# Designing a nanobody against an ArsR-type helix-turn-helix protein

The surface covered by this nanobody lay along a pair of strands, the end of a helix and the adjoining loops of an HTH arsR-type domain-containing protein from Hyphomicrobiales. All structures and binding effects described here were computed, and none were measured.

Target sequence: MPSPAPDIEIAALGPAEIRSAAEVFKGLGHDGRLAALAFLADGEKSVGDICDHLHLNQPATSQILAALRASRLVAFRRDGKNVLYQLAAPELADLIRIAGRLKF

Starting nanobody: QVQLQESGGGLVAAGGSLRLSCAASGNISSINAMGWYRQAPGKERELVASILRRGATHYADSVKGRFTISRDNAKNTVYLAMASLKPEDTAVYYCAAADDPQDEVFYTDEEDYDYWGQGTQVTVSS

This is the structural model for those sequences.
């Protein structure tokens, strides 16, 4: 079974890489943002889909999405009247999955 | 100033595969969206696929499941792996890049792309 693409050795991360990783974790550290990202893990969703999934109104959902865009954790595109969101990187799904498994 | 150089085009039989490459050079630090457009004879240029620096992708419906866009940020190179090629895929394929360091947005309109390669011909024979 072939190995996945080479990963950065954790001990070899330099200061810029550490800062970048810390910003990713800061963006993930919020219940609403994390719930929205988890919903996006299997593909792109409309704002309406996200509202329905989170059980929030549009202004609250829009605030979550604005914060996710500011953290560069989501990407988006227009499709007619809809705006469709997806994870900015597929690896974010892996981070969320791992975090969900950690039990202390 | 950003320069884009395509390679990998050619003639291939229907059902075959090709892999296009697009190497970016110059002042590339602000480039986020990169992608492939194609133009068949007598037709308008259309989006094929796009990819953002962090890896999010978007595909035209006509190529979904057959084409894969990928990106190697260390080499500043974007790839288009094309499988199950059809005669309808015959076109000149252009690499394009957008200068937008602020947002993770996919552009659908070709005028939103700031830089273009010269194109590489892909011909799929029946």
């Amino acid at each position: 079974m072939p190995s996945p693409a080479p990963d950065i050795e954790i001990a070899a991360l330099g200061p810029a890489e550490i800062r970048s990783a810390a910003e990713v974790f800061k963006g993930l550290g919020h219940d609403g943002r994390l719930a929205a990202l988890a919903f996006l893990a299997d593909g792109e969703k409309s704002v309406g889909d996200i509202c329905d999934h989170l059980h929030l109104n549009q202004p609250a959902t829009s605030q979550i999405l604005a914060a996710l865009r500011a953290s560069r954790l989501v990407a988006f595109r227009r499709d007619g009247k809809n705006v469709l969101y997806q994870l900015a990187a597929p690896e974010l799904a892996d981070l969320i999955r791992i975090a969900g498994r950690l039990k202390f | 100033q950003v320069q884009l150089q395509e390679s990998g085009g050619g003639l291939v039989a229907a059902g075959g595969s090709l892999r296009l490459s697009c190497a970016a050079s110059g002042n590339i630090s602000s480039i986020n969206a990169m992608g492939w457009y194609r133009q068949a004879p007598g037709k308008e240029r259309e989006l094929v696929a796009s990819i953002l620096r962090r890896g999010a992708t978007h595909y035209a419906d006509s190529v979904k499941g057959r084409f894969t866009i990928s990106r190697d940020n260390a080499k500043n190179t974007v790839y288009l792996a094309m499988a199950s090629l059809k005669p309808e895929d015959t076109a000149v394929y252009y690499c394009a890049a957008a200068d937008d360091p602020q947002d993770e947005v996919f552009y659908t309109d070709e005028e939103d792309y700031d830089y273009w390669g010269q194109g590489t011909q892909v011909t799929v024979s029946s």

Residues are numbered sequentially along each chain, not by an antibody scheme. In the starting model, the binder's CDR2 lay against target R72, R77, Q86 and A88. In CDR3, E104 and F106 made backbone hydrogen bonds with target F76. Every mutation was in the binder, and each mutant was built on the running best and compared with it.

## CDR3 along the target strand

V105E was predicted to strengthen binding and became the running best. Valine had rested against target F76. Glutamate kept that contact and added a salt bridge to target R78, while binder D103 gained one to target R69. The gain probably came from a side chain long enough to lie along the ring and still bring a negative charge to the arginine.

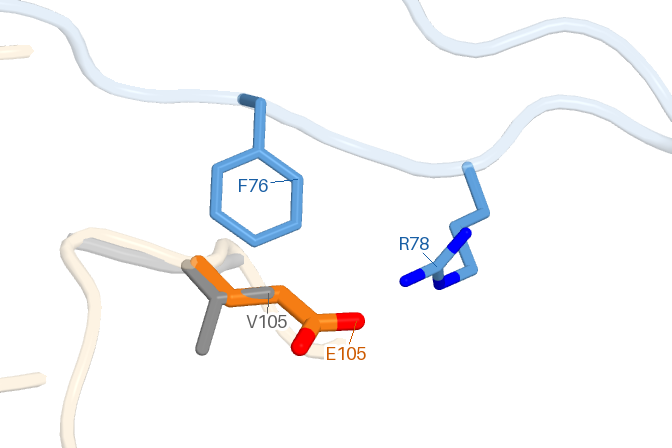
V105E beside target F76 and R78, with the old side chain gray, the new one orange and target residues blue. Throughout, dashed lines are the polar contacts of just the one model drawn; only those that persist from model to model count as bonds in the text.

E104T came out behind in the prediction and was dropped. Threonine kept the backbone hydrogen bond to target F76 and still touched R72, but gave up glutamate's salt bridge to R72 and its contact with A75. Binder D103 also lost hold of target R69 and F76. Weaker charge pairing was the likely cost in this version of the loop.

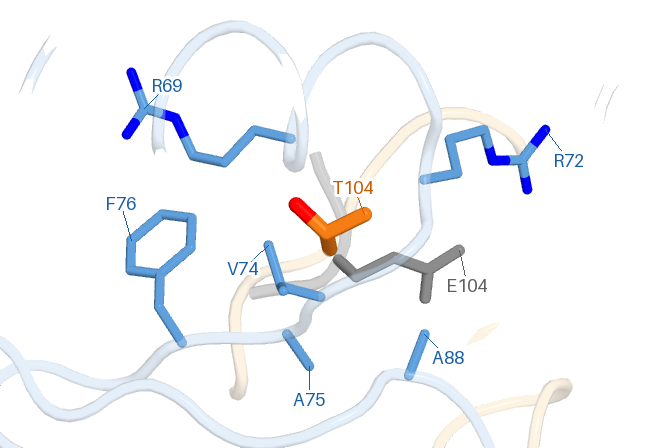
E104T with target R69, R72, A75 and F76.

## The loops around target R72

With N32K+R54H+A56S+P101A, predicted affinity decreased sharply, and the mutant was discarded. Beforehand, binder R54 had hydrogen-bonded to the backbone of target R72, and A56 had lain against Q86 and A88. P101 had only grazed R72, and N32 had no lasting contact. The mutant could not be placed reliably on the target, so no particular mutation could be blamed.

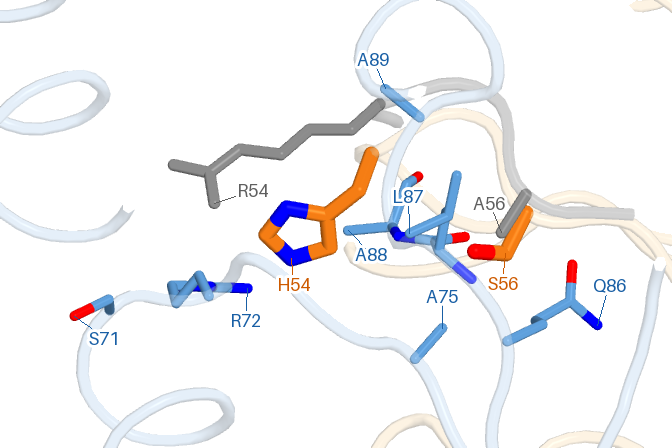
R54H and A56S, laid onto the earlier design's pose, near target R72, Q86 and A88.

N32E+R54Y+D103P+E104Q was also predicted to weaken binding greatly and was not kept. It removed the acids that had paired binder D103 with target R69 and binder E104 with target R72, and proline would have restricted the CDR3 backbone. Either effect could have mattered, as could replacing R54, but the binding mode was too uncertain to tell.

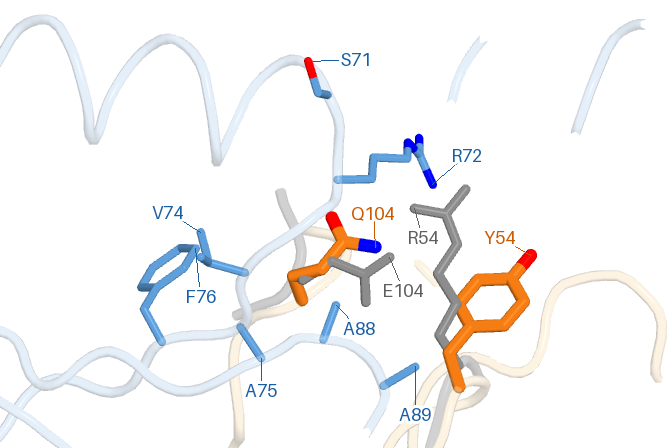
E104Q and R54Y near target R72, F76 and A88.

A33S+D100N+E104T+F106I came out far ahead in the prediction and became the running best. Positions 33 and 100 had no stable target contact before or after. T104 now lay against target R69, R72 and F76, and binder D103 formed a salt bridge with R72, the former partner of E104. The smaller I106 kept target A75 but let go of R77 and Q86, and both 104 and 106 stayed hydrogen-bonded to the F76 backbone. CDR2 lost its hydrogen bonds to target R72 and A88.

Since E104T alone had been unfavorable, its effect apparently depended on the other mutations or was outweighed by them. CDR3 may have seated better as a whole, but no one mutation could be credited.

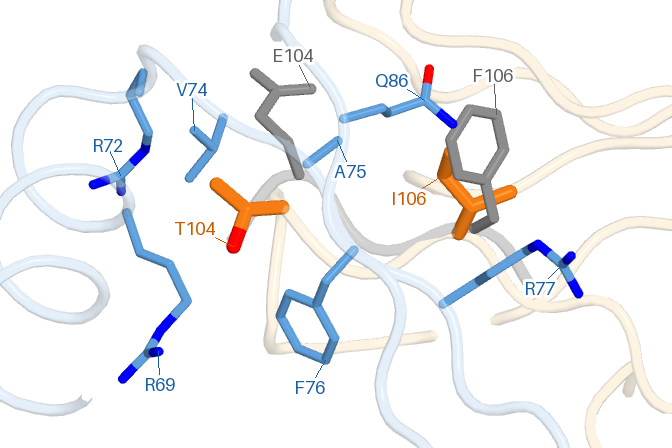
E104T and F106I with target R69, R72, A75, F76, R77 and Q86.

## The strand face and its flanking arginines

R54Q+G55Y+T57N+E105F lowered predicted affinity and was set aside. Q54 no longer reached target R72, Y55 lay against target A89 and P90, and N57 preserved the backbone hydrogen bond to target Q86. F105 spread across target F76, R77 and R78 but could not form glutamate's salt bridge. The added aromatic contact may not have repaid that loss, although the CDR2 mutations could also have contributed.

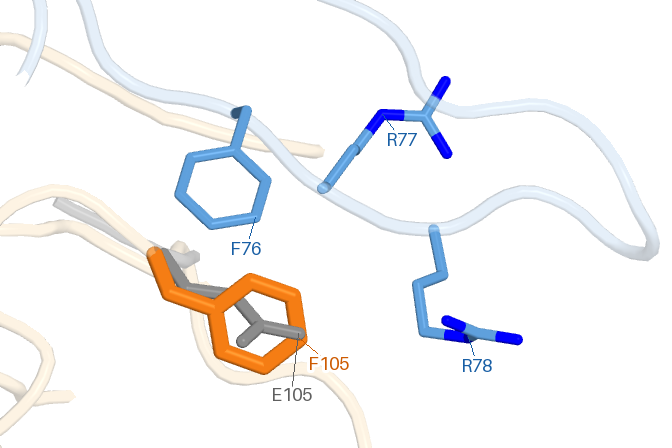
E105F against target F76, R77 and R78.

The reversion E105V was predicted to weaken binding, so glutamate stayed. Valine still touched target F76, but the R78 salt bridge disappeared, as did the contact between binder T104 and F76. Binder R54 regained its hydrogen bond to target R72 and I106 reached target Q86, evidently without making up the difference. Glutamate had now been preferred to valine in two different backgrounds.

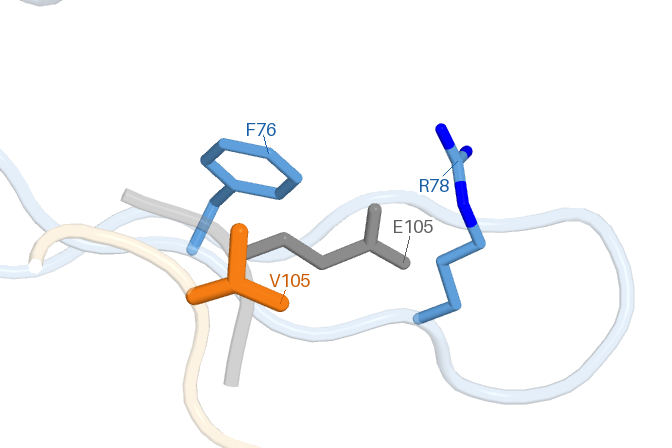
E105V beside target F76 and R78.

T104D+E110P left predicted affinity about level, and the running best stood. Aspartate formed a salt bridge with target R69 and kept its hold on F76, but lost threonine's contact with R72. Position 110 stayed clear of the target. The new charge pair may simply have offset the packing given up and the cost of stripping water from an acid.

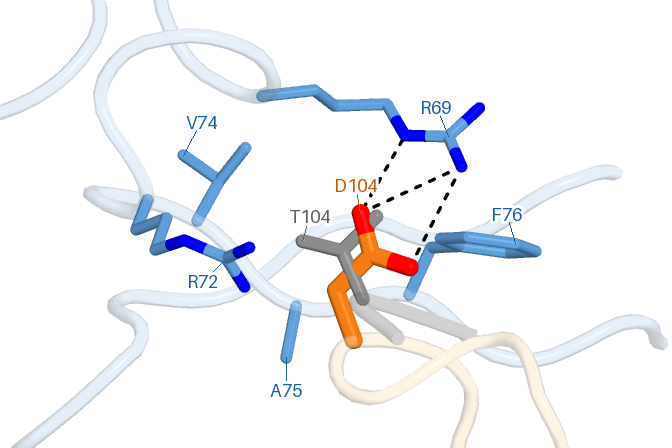
T104D with target R69, R72 and F76.

L52I+G55L+T104I+I106F fell far behind in the prediction and was dropped. I52 brushed target A75 as leucine had, and L55 lost glycine's faint contact with target A88. I104 touched the same residues as threonine, while F106 added target Q86. These small shifts did not explain so large a decline.

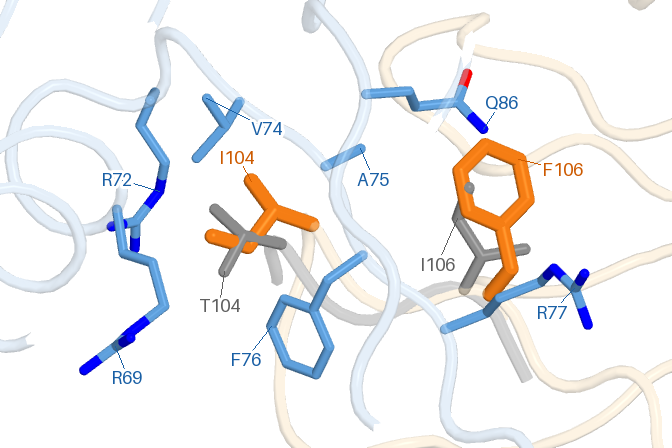
T104I and I106F with target R69, R72, A75, F76 and Q86.

T104R sharply reduced predicted affinity and was not adopted. Arginine retained threonine's contacts and even added a hydrogen bond to the backbone of target R69. However, it placed a positive charge close to target R72. Repulsion, perhaps with crowding, was the likely cause, and the additional hydrogen bond did not compensate.

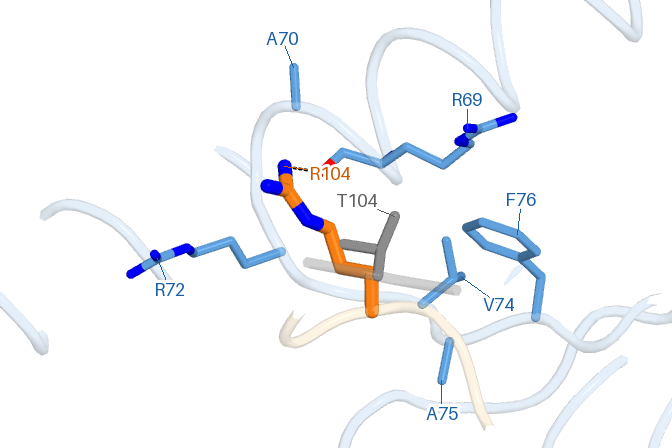
T104R among target R69, R72 and F76.

R54L+Q102D was predicted to strengthen binding and became the running best. Binder R54 had held its positive charge next to target R72, and leucine kept the contact without the charge. D102 lay against target F76 as glutamine had, with no salt bridge of its own. Binder A56 regained target A88, while T104 lost its packing against R72 and F76. Both mutations made the binder less positive beside an arginine-rich surface, a plausible source of the gain, but neither was tested alone.

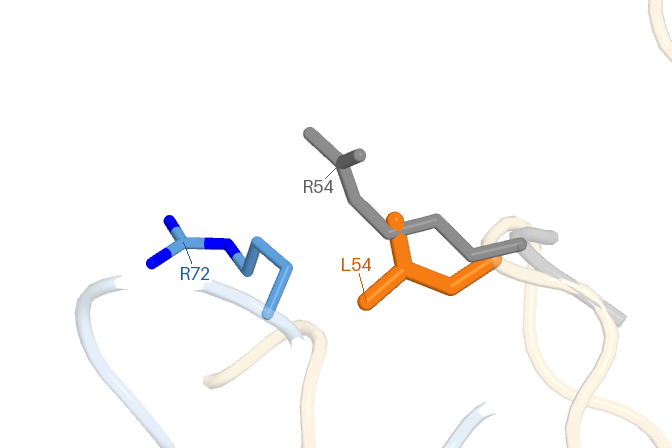
R54L beside target R72.

## The loop periphery and the CDR3 contact segment

D99N made no appreciable difference to predicted binding and was not retained. Neither side chain had a lasting contact with the target, which suggested that charge mattered little at this spot in CDR3.

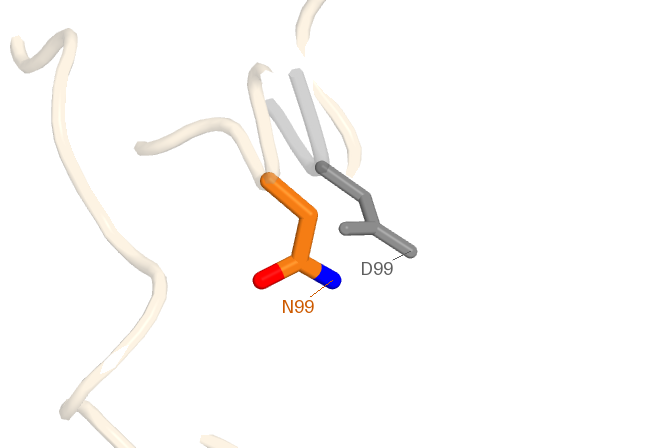
D99N, with no target residue close enough to be drawn.

S30G+D99N likewise came out about even in the prediction, leaving the running best in place. Position 30, in CDR1, stayed off the target both as serine and as glycine, and so did position 99.

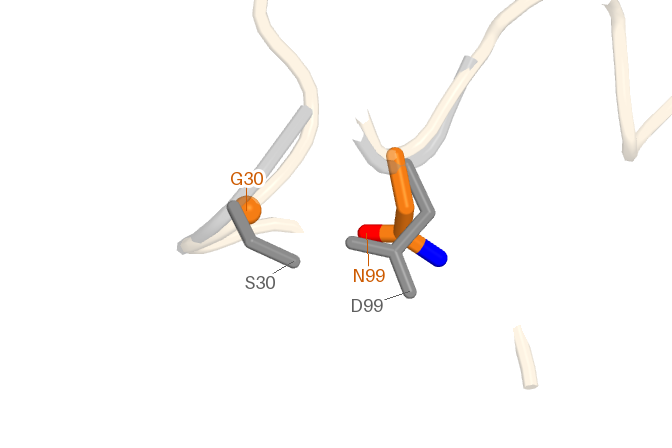
S30G and D99N, with no target residue close enough to be drawn.

For T104S+I106E, predicted affinity decreased steeply, and the pair was discarded. S104 gained a hydrogen bond to the backbone of target V74. E106 added contact with target F76 and R77 and a hydrogen bond to Q86, but it also came close to the target's own E44. Binder T108 lost its contact with target R77. Repulsion and the partial burial of an acid at a previously nonpolar position probably outweighed the new bonds, though serine's share was unknown.

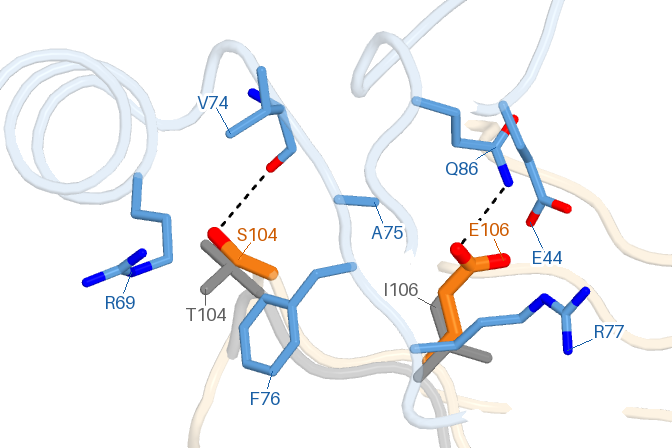
I106E and T104S with target E44, V74, F76, R77 and Q86.

S30G alone left predicted binding essentially unchanged and was not carried forward. Again the position did not engage the target, so removing its side chain cost no interface contact.

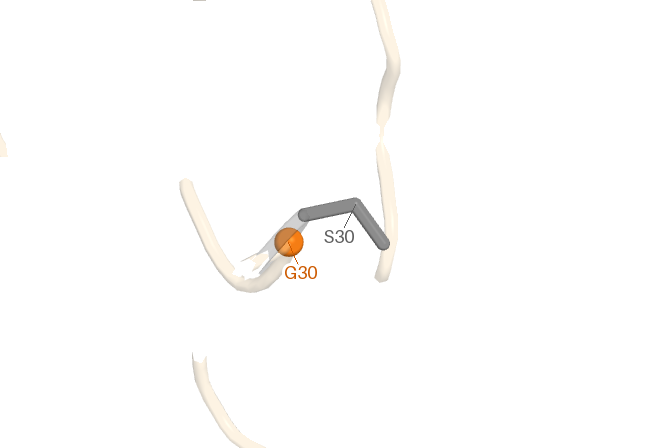
S30G, with no target residue close enough to be drawn.

T57Y+T104F+E105I+T108W was predicted to weaken binding greatly and was dropped. Y57 and F104 preserved their backbone hydrogen bonds to target Q86 and F76, respectively. However, F104 lost target R69, I105 lacked the salt bridge to R78, and W108 no longer rested on R77. Binder D102 also left target F76. The hydrophobic replacements seemed to give up the flanking arginines with little in return.

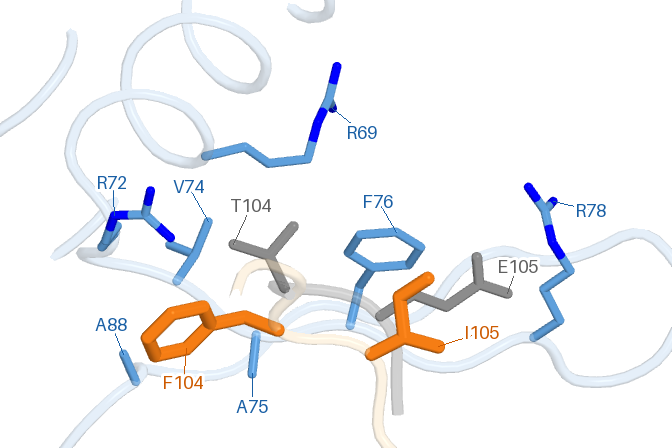
T104F and E105I near target R69, F76 and R78.

With I28T, predicted affinity held about steady, and the running best was kept. This CDR1 position had no stable target contact as either residue, consistent with its tolerating a more polar side chain.

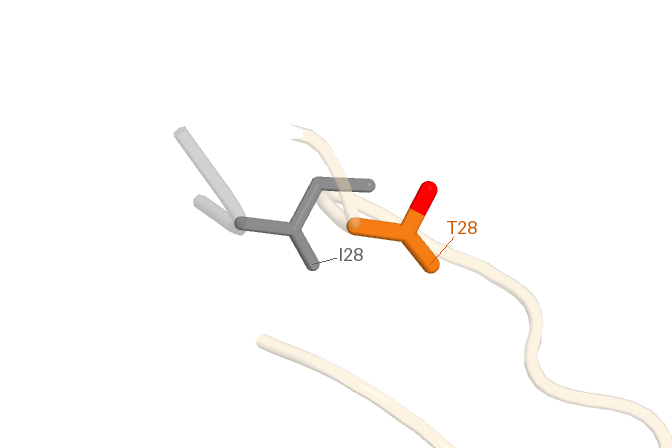
I28T, with no target residue close enough to be drawn.

## What the target wants from a binder

The best design overall carried A33S+R54L+D100N+Q102D+E104T+V105E+F106I. It came out far ahead of the start in the prediction, and its interface was modelled with confidence.

Final nanobody: QVQLQESGGGLVAAGGSLRLSCAASGNISSINSMGWYRQAPGKERELVASILRLGATHYADSVKGRFTISRDNAKNTVYLAMASLKPEDTAVYYCAAADNPDDTEIYTDEEDYDYWGQGTQVTVSS

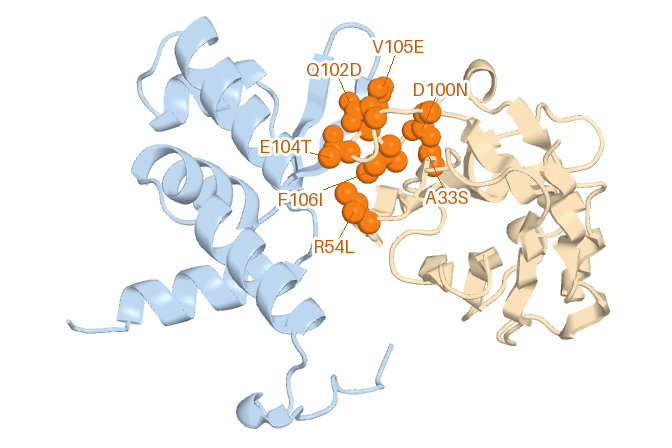
The whole final complex, with the target pale blue, the binder pale orange and the side chains that differ from the start as orange spheres.

The predictions favored an interface carried by binder positions 102 to 106, with the backbones of 104 and 106 hydrogen-bonded to target F76 and acids facing the nearby arginines. Glutamate at 105, reaching target R78, had the clearest support. D103 paired with target R72, and D102 lay against F76. Position 104 depended on its surroundings: glutamate was preferred in the earlier loop, whereas threonine or aspartate served once D103 had engaged R72. At 106, the best design placed nonpolar isoleucine against target A75.

Around this core, the favored design had uncharged L54 on target R72, small A56 on A88, the T57 backbone bonded to Q86, and H58 and T108 on R77. Positions 28, 30 and 99 offered little predicted gain with the substitutions tried.

The predictions argued against positive charge beside target R72, most clearly at 104, and against replacing E105 with a hydrophobic residue. Less directly, they also disfavored bulky hydrophobic residues at 104 and an acid at 106, near target E44. Extra contacts or hydrogen bonds did not raise predicted affinity when they came with a like charge nearby.